# Designing a minibinder against a Chloroflexota ferredoxin-type protein

The target is a 4Fe-4S ferredoxin-type domain-containing protein from Chloroflexota, possibly just one domain of it.

Target sequence: MTLAVPANRRAMLDRMTGQYSRDIIVDATRCSACMKCVEACKVAIAHEHPTREPVARITIKPAASEGSLHLPLLCRNCAEAPCVVACMTACRIRDGSGWVTTDYSRCVGCWMCVMTCPFGAIEAVHEEGLARKCDGCTSYDIPPCVAVCEPGALQVASYGNFAHERRQRFGARARSTSLPG

The starting binder has 74 residues: QYIPLSKKEFKELKEKFEDELLKNGKKPEELLKPRRKNGYEVIPQIVELEGEKYLVVVAFDEDGKILFNIFKKQ

Folding the sequences together gives this model.
């Protein structure tokens, strides 16, 4: 193997889920609002839908003041997805990759998924009569938005593995900082 | 000035890069600063293939499979 590759890390993935999930994890503390993820998403969408101006499926809510966080807002691939529950035609489908995707031929434009998404991540496209959402870019190994995020604010992981690793780090830190006696 | 490939371009070029990644003798033109990810390190690098330069972002998943994306120069 001749390209520089990262060290293979044995993770605790199988201890949490039993299968790899392609969730996009957000660490807003790393976000610099550079907008590269928005631009990469737009280009990727333009490849698939060249007939209209692309609208990115990720937005950055800028920090309200110095010292507060920029917030990447995007589909979180919810485990109990409100958009799936709300869809009366069952057009929102969790596919084999684990991402909630859409059969747009079944969408009737009722906007229930737009109204129920807690992250505002679903676009009502009135001229098409459709509600469009991020498909997770599962045709790539790494979504373009994640790949261009130099600070590492966007990451590919499972929520279970992320939470498990955080708990292990917190446990080690808490033990080292516990008061005597 | 590197932009994402289309899904079709990525599938086609991934096959070529998988062959080149698994062979000895090919080296990147430039390594960029590695990024830490949850359980994975990500290494962006500039790679030349067939006279063209690409930005290749490489990681391993937890099973040891190489994951990457490829961006072309505009």
């Amino acid at each position: 193997m001749t390209l520089a590759v990262p060290a293979n890390r044995r993770a605790m993935l199988d201890r949490m889920t039993g299968q790899y999930s392609r969730d996009i994890i957000v660490d807003a503390t790393r976000c610099s609002a550079c907008m590269k993820c928005v631009e990469a998403c737009k280009v990727a969408i333009a490849h698939e839908h060249p007939t209209r101006e692309p609208v990115a499926r990720i937005t950055i809510k800028p920090a309200a003041s110095e010292g507060s966080l920029h917030l990447p807002l995007l589909c979180r691939n919810c485990a109990e997805a409100p958009c799936v529950v709300a869809c009366m035609t069952a057009c929102r489908i969790r596919d084999g990759s684990g991402w909630v995707t859409t059969d747009y031929s079944r969408c009737v434009g009722c906007w229930m998924c737009v109204m129920t998404c807690p992250f505002g991540a679903i676009e009502a496209v009135h001229e098409e009569g459709l509600a469009r959402k991020c498909d997770g870019c599962t045709s790539y190994d790494i979504p373009p938005c994640v790949a261009v995020c130099e600070p590492g604010a966007l990451q590919v992981a499972s929520y279970g593995n992320f939470a498990h690793e955080r708990r292990q780090r917190f446990g080690a830190r808490a033990r080292s900082t516990s008061l005597p006696g | 000035q590197y932009i994402p490939l289309s899904k079709k371009e990525f599938k086609e070029l991934k096959e070529k890069f998988e062959d080149e990644l698994l062979k000895n003798g090919k080296k990147p033109e430039e390594l960029l600063k590695p990024r830490r990810k949850n359980g994975y390190e990500v290494i962006p690098q500039i790679v030349e293939l067939e006279g063209e330069k690409y930005l290749v972002v490489v990681a391993f998943d937890e099973d040891g499979k190489i994951l990457f994306n490829i961006f072309k120069k505009q």

The site includes a helical face around target Val43 and His47, and a stretch from Asp135 to Glu150 that mixes acidic and hydrophobic side chains. Every structure here is a model, and every gain, loss or unchanged result is a computational estimate.

We compare each variant with the baseline, the best design so far. Mutations always refer to the binder.

## 1. Binder Glu62

Would the binder bind better or worse after p.Glu62Lys? Much worse, by prediction. Glu62, in a loop, hydrogen-bonds to target Asn161, and with lysine the binder has no reliable placement. Lysine cannot accept a hydrogen bond as a carboxylate does, which may matter in this pose.

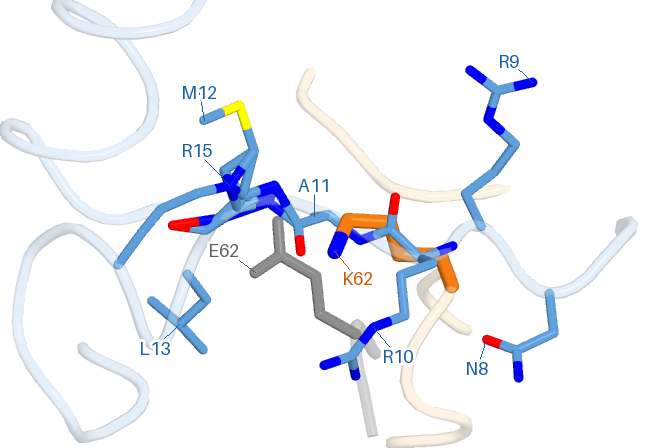
p.Glu62Lys overlaid on the baseline pose, with the old side chain gray, the new one orange and target residues, including Arg9, Arg10 and Arg15, blue. The close-ups each come from a single predicted structure, whose polar contacts are dashed; the text follows the consensus of the predictions, so the two can differ.

## 2. Binder Asp61 and Phe68

Were the binder to carry p.Asp61Leu and p.Phe68Tyr, how would it fare? Likely far worse than the baseline. Asp61 has no lasting target contact, while Phe68 forms a backbone hydrogen bond to target Asp141. Tyrosine could keep that bond, so the contacts do not explain why the pose becomes uncertain.

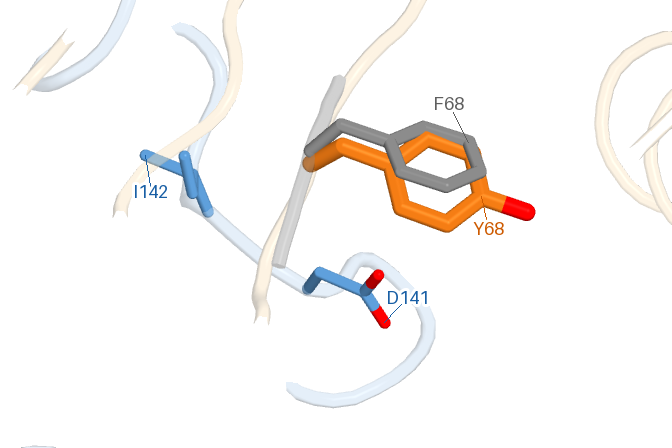
p.Phe68Tyr overlaid on the baseline pose, beside target Asp141 and Ile142.

## 3. Binder Lys26 and Phe60

Is binding impaired by p.Lys26Asn with p.Phe60Leu? No, it is predicted to be preserved. Position 26 grazes target Thr2 before, and Met1 and Thr2 after. Leu60 rests against target Val5, Pro6 and Asn8 just as phenylalanine does, and binder Val58 settles against Val5. An aromatic ring seems unnecessary here. The starting design remains the baseline.

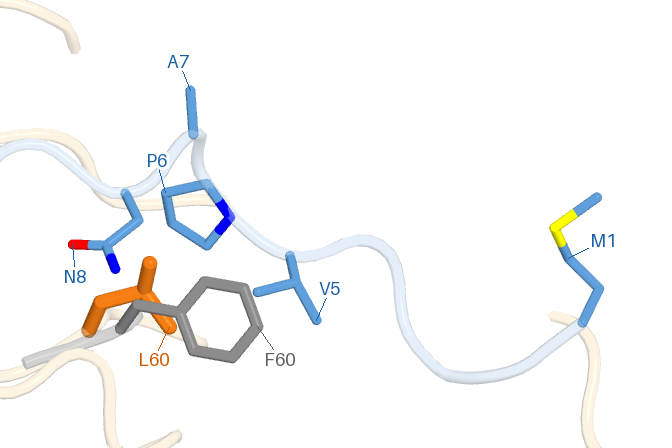
p.Phe60Leu near target Val5, Pro6 and Asn8.

## 4. Binder Pro4 and Ile66

Say we engineer in p.Pro4Ala and p.Ile66Tyr: gain, loss or no real change? A large predicted loss, with no dependable pose. Pro4 nestles against target Ala40, Val43 and Pro144 and makes a backbone hydrogen bond to His47, whereas Ile66 only brushes target Asp141. Alanine would cover less of that hydrophobic patch, but either mutation could be responsible.

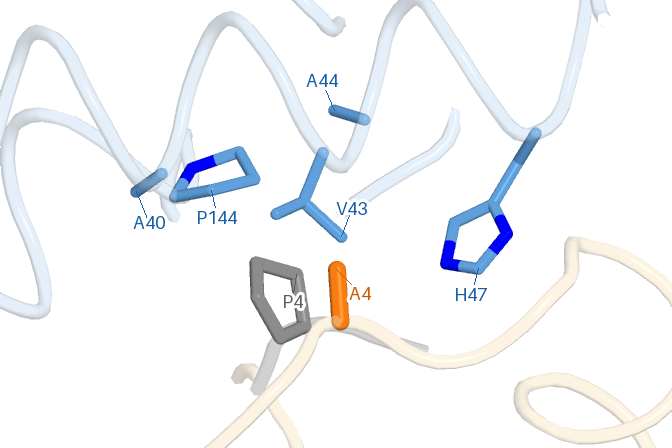
p.Pro4Ala overlaid on the baseline pose, among target Ala40, Val43, His47 and Pro144.

## 5. Binder Arg35 and Ile66

Does the variant with p.Arg35Asn and p.Ile66Thr enhance binding? No, predicted binding drops sharply and the placement becomes unclear. Arg35 hydrogen-bonds to the backbone of target Ala147 and lies against Glu150. Asparagine is probably too short to do the same, though threonine at the marginal position 66 may also contribute.

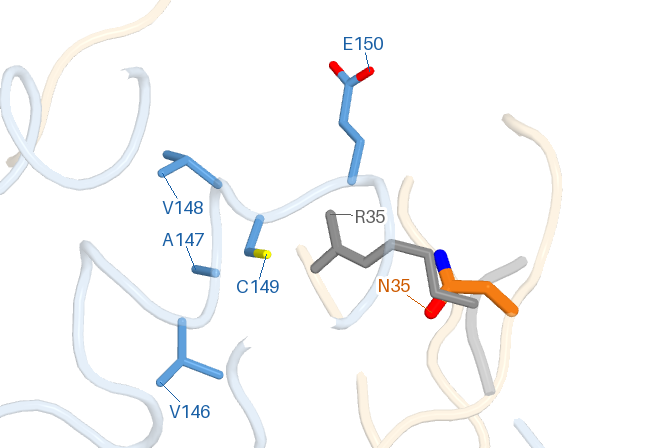
p.Arg35Asn overlaid on the baseline pose, near target Ala147 and Glu150.

## 6. Binder Val58

Would binding be better or worse after p.Val58Leu? Far worse, the prediction says, and no pose is trustworthy. Val58 only skims target Ala4, Val5 and Pro6, so contacts explain little. Strands favor β-branched residues such as valine, and leucine may disturb the binder's own sheet.

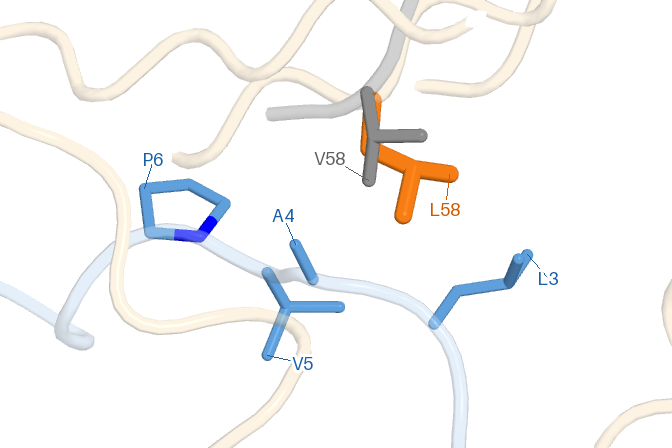
p.Val58Leu overlaid on the baseline pose, beside target Ala4, Val5 and Pro6.

## 7. Binder Pro4

How would a binder carrying p.Pro4Tyr fare? Likely far worse than the baseline. Proline's fit against target Ala40, Val43 and Pro144 gives way to an unresolved pose, this time through a single mutation. The patch may suit a compact ring that also stiffens the backbone, and tyrosine is both larger and less constraining.

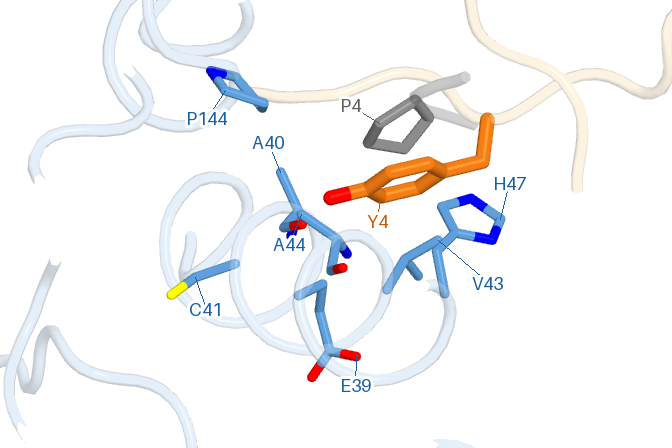
p.Pro4Tyr overlaid on the baseline pose, near target Ala40, Val43, His47 and Pro144.

## 8. Binder Lys26

Is binding impaired by p.Lys26Tyr? Yes, severely in the prediction, which no longer places the binder with certainty. Lysine's faint contact with target Thr2 does not account for this. Since asparagine is tolerated in variant 3, this loop may prefer a polar residue to a large, mostly hydrophobic one.

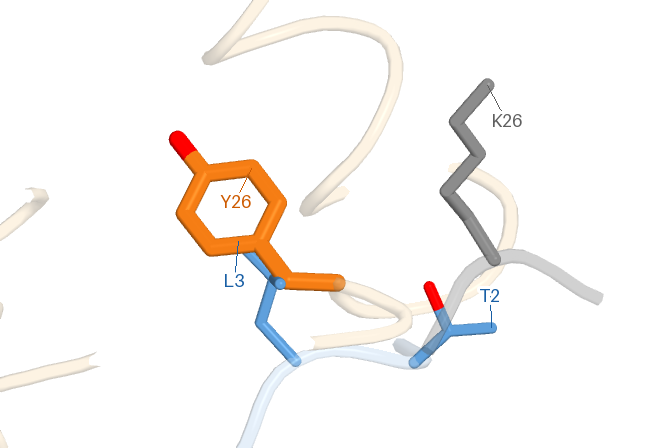
p.Lys26Tyr overlaid on the baseline pose, near target Thr2 and Leu3.

## 9. Binder Leu21 and Arg35

Say we introduce p.Leu21Ile and p.Arg35Phe: gain, loss or neither? A large computed loss, without a settled pose. Leu21 leans on target Leu3 from the binder's helix, where isoleucine is generally less comfortable. Phenylalanine cannot supply arginine's hydrogen bond to the target Ala147 backbone. Both are plausible causes.

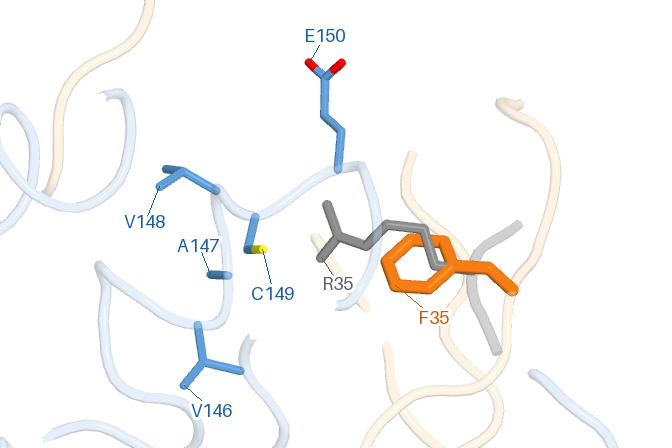
p.Arg35Phe overlaid on the baseline pose, near target Ala147 and Glu150.

## 10. Binder Leu67

Does p.Leu67Glu enhance binding? No, it is predicted to reduce it, and the pose becomes doubtful. Leu67 lies against target Asp141 and Ile142. A polar replacement probably gives up hydrophobic contact with Ile142, and glutamate may also be repelled by Asp141.

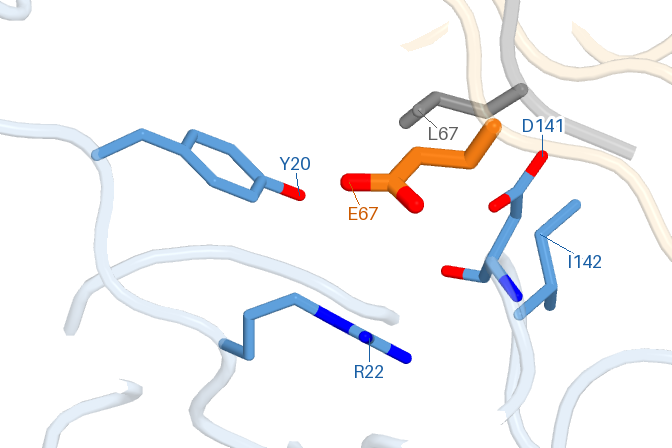
p.Leu67Glu overlaid on the baseline pose, beside target Asp141 and Ile142.

## 11. Binder Pro4 and Phe60

Would the binder do better or worse with p.Pro4Tyr and p.Phe60Leu? Much worse, apparently, as modelled. Neither proline's contacts around target Val43 nor those of position 60 around target Val5 can be recovered with confidence. Tyr4 is the likelier cause, since it does comparable harm alone and Leu60 is tolerated in variant 3.

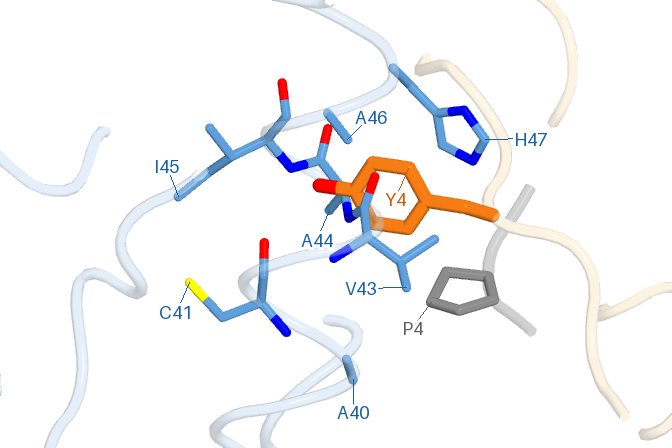
p.Pro4Tyr overlaid on the baseline pose, near target Ala40, Val43 and His47.

## 12. Binder Pro4

Were the binder to carry p.Pro4Leu, how would it compare? Likely worse than the baseline, though less drastically than with tyrosine. Leucine should suit the chemistry of target Ala40, Val43 and Pro144, yet no convincing pose emerges. Proline's shape and rigidity thus seem to count beyond its hydrophobicity.

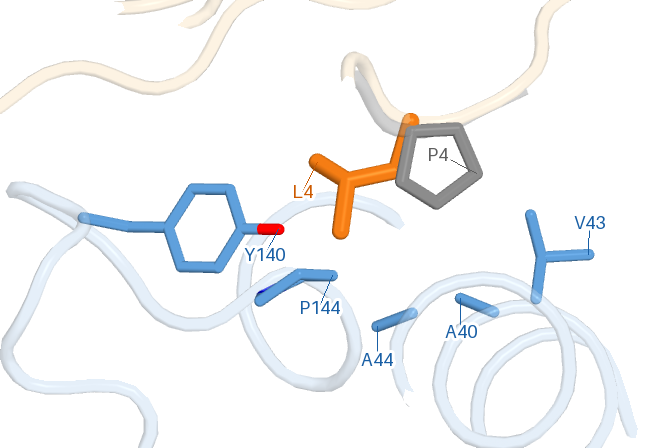
p.Pro4Leu overlaid on the baseline pose, near target Ala40, Val43 and Pro144.

## 13. Binder Leu21 and Leu67

Is binding impaired by p.Leu21Gln with p.Leu67Asn? Yes, the predicted impairment is large and the placement unreliable. Amides replace the leucines that meet target Leu3 and Ile142. This fits a need for hydrophobic contact at position 67, although the two effects cannot be separated.

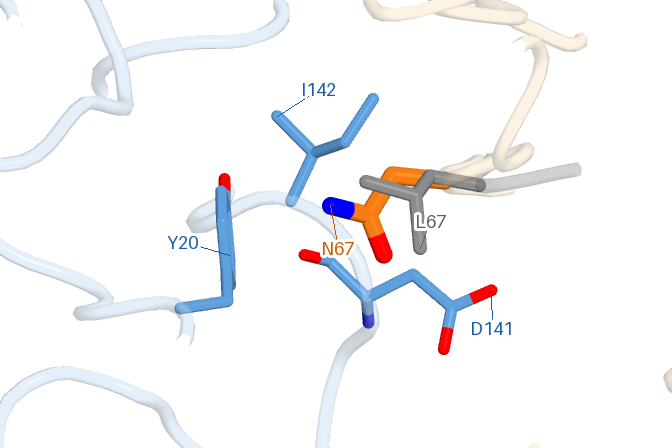
p.Leu67Asn overlaid on the baseline pose, near target Tyr20, Asp141 and Ile142.

## 14. Binder Ile3 and Lys37

Say we engineer in p.Ile3Val and p.Lys37Met: gain, loss or no real change? A predicted gain, and both mutations enter the baseline. Val3 keeps isoleucine's contact with target Val43. Met37 keeps lysine's contact with target Gln155 and also reaches Gly152, perhaps because an uncharged chain lies more easily against this surface.

The pose shifts too. Binder Asn38 hydrogen-bonds to target Arg169, and binder Tyr40 to the backbone of target Val156. Meanwhile, binder Leu21, Glu41 and Ile43 let go of target Leu3, Pro6 and Ala4, respectively. Neither mutation can be credited alone.

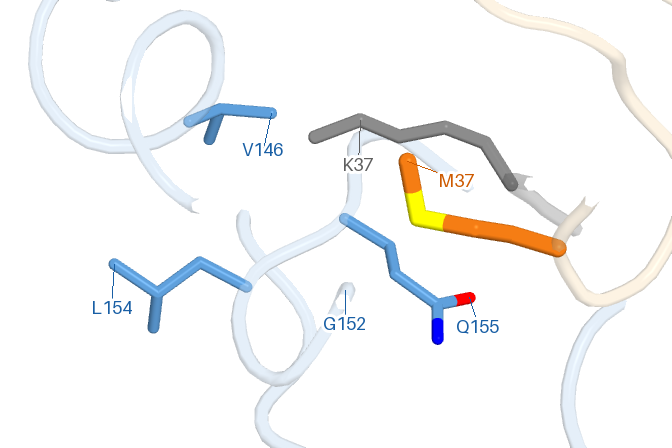
p.Lys37Met near target Gly152, Leu154 and Gln155.

## 15. Binder Leu31 and Phe60

Does the variant with p.Leu31Glu and p.Phe60Lys enhance binding? Yes, by prediction, and both are carried forward. In the current baseline, Leu31 has no lasting target contact and Phe60 touches target Leu13. Neither charged replacement holds a steady contact.

The pose moves again: binder Tyr40 comes to rest on target Val156, while binder Lys14 loses its packing with target Asp141 and binder Phe68 its backbone bond with target Ile142. These changes do not clearly explain the gain. Charged residues may simply suit positions that no longer face the target.

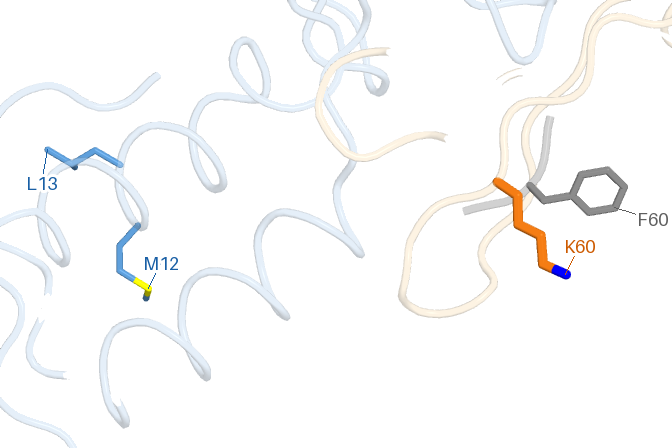
p.Phe60Lys with target Met12 and Leu13.

## 16. Binder Phe10 and Arg35

Would binding be better or worse after p.Phe10Tyr and p.Arg35Met? Far worse in the prediction, with no credible pose. Phe10 sits against target Tyr140 and Asp141, where an added hydroxyl might not fit. Arg35 now hydrogen-bonds to the backbone of target Val146, Ala147 and Cys149, which methionine cannot do. Every variant lacking Arg35 fares badly, but each also carries a second mutation.

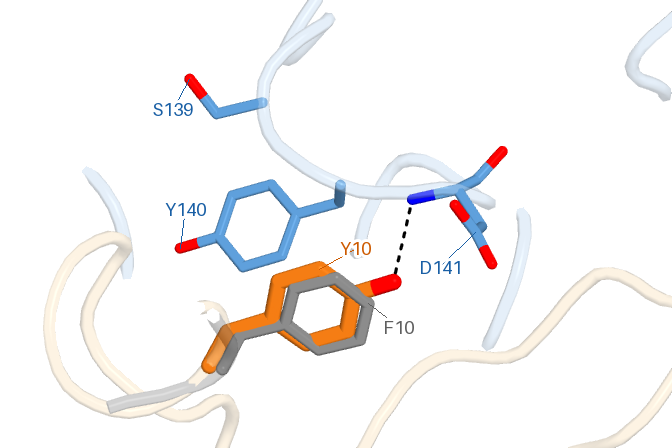
p.Phe10Tyr beside target Ser139, Tyr140 and Asp141.

## 17. Binder Glu62

Were the current baseline to carry p.Glu62Lys, how would it fare? Likely far better, so the mutation is kept. This reverses variant 1, but Glu62 no longer bonds to target Asn161, so there is no such bond to sacrifice. Lys62 has no steady contact either, and binder Tyr40 loses its packing with target Val156. The contacts leave the gain unexplained, though longer-range charge effects are possible.

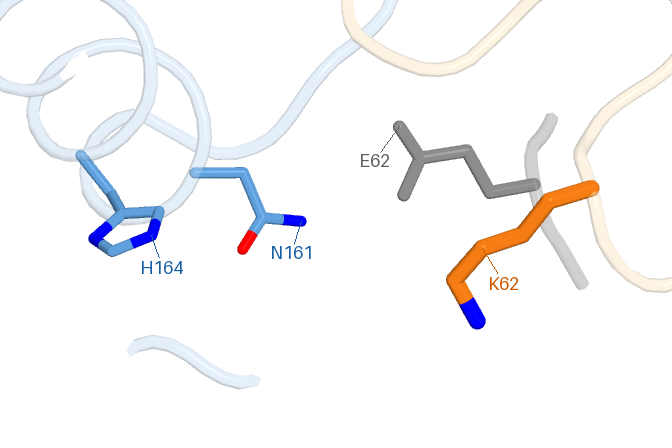
p.Glu62Lys with target Asn161 and His164.

## 18. Binder Lys26

Is binding impaired by p.Lys26Leu? Yes, predicted binding falls steeply. Neither residue holds a target contact, so the effect appears indirect. Binder Lys7 loses its backbone hydrogen bond to target Tyr140 and binder Leu32 leaves target Glu150, although binder Lys14 regains packing with target Asp141. As with tyrosine, a hydrophobic residue seems ill suited to this loop.

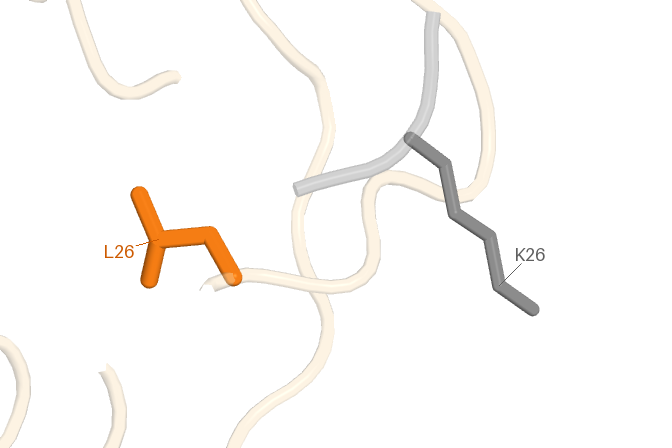
p.Lys26Leu, with the baseline binder overlaid on the variant's pose and no target residue near enough to draw.

## What this target wants from a binder

The best design is variant 17, which combines p.Ile3Val, p.Leu31Glu, p.Lys37Met, p.Phe60Lys and p.Glu62Lys. It is predicted to bind far better than the start, with a confidently modelled interface.

Final sequence: QYVPLSKKEFKELKEKFEDELLKNGKKPEEELKPRRMNGYEVIPQIVELEGEKYLVVVAKDKDGKILFNIFKKQ

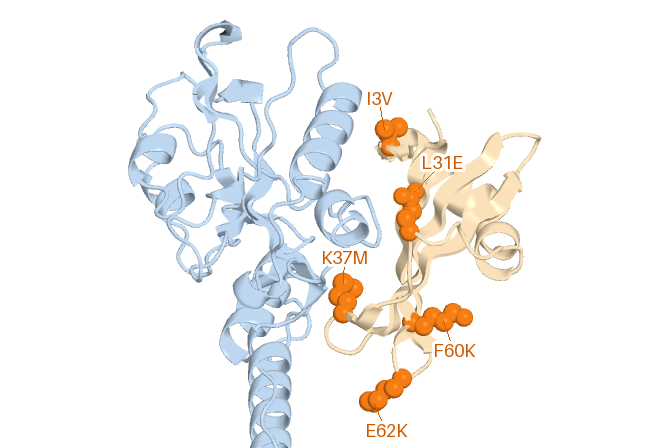
The whole final complex, with the target pale blue, the binder pale orange and side chains that differ from the start as orange spheres.

The predictions favor proline at binder position 4, against target Ala40, Val43 and Pro144, with an aliphatic residue beside it at position 3. They favor hydrophobic Leu67 against target Ile142 and, less conclusively, Arg35 reaching the target backbone around Ala147. Met37, against target Gln155, belongs to a beneficial pair of mutations.

Other contacts are modelled but never tested singly. Binder Lys7 and Lys14 form salt bridges with target Asp135 and Asp141, binder Phe10 covers target Tyr140, and binder Phe71 covers target Pro144, Ala147 and Val148. Backbone hydrogen bonds also tie binder Phe68 to target Asp141, Asn38 to target Gln155 and Gly39 to target Glu165. The early contacts with the target's N-terminus appear dispensable.

Away from the interface, the predictions favor a polar residue at position 26 and, in the shifted pose, charged residues at 31, 60 and 62. They disfavor replacing Pro4, making position 67 polar, putting hydrophobic residues at 26 and, in the starting pose, leucine at 58. Because p.Glu62Lys gives opposite predictions in different backgrounds, a mutation is worth revisiting once the pose has moved.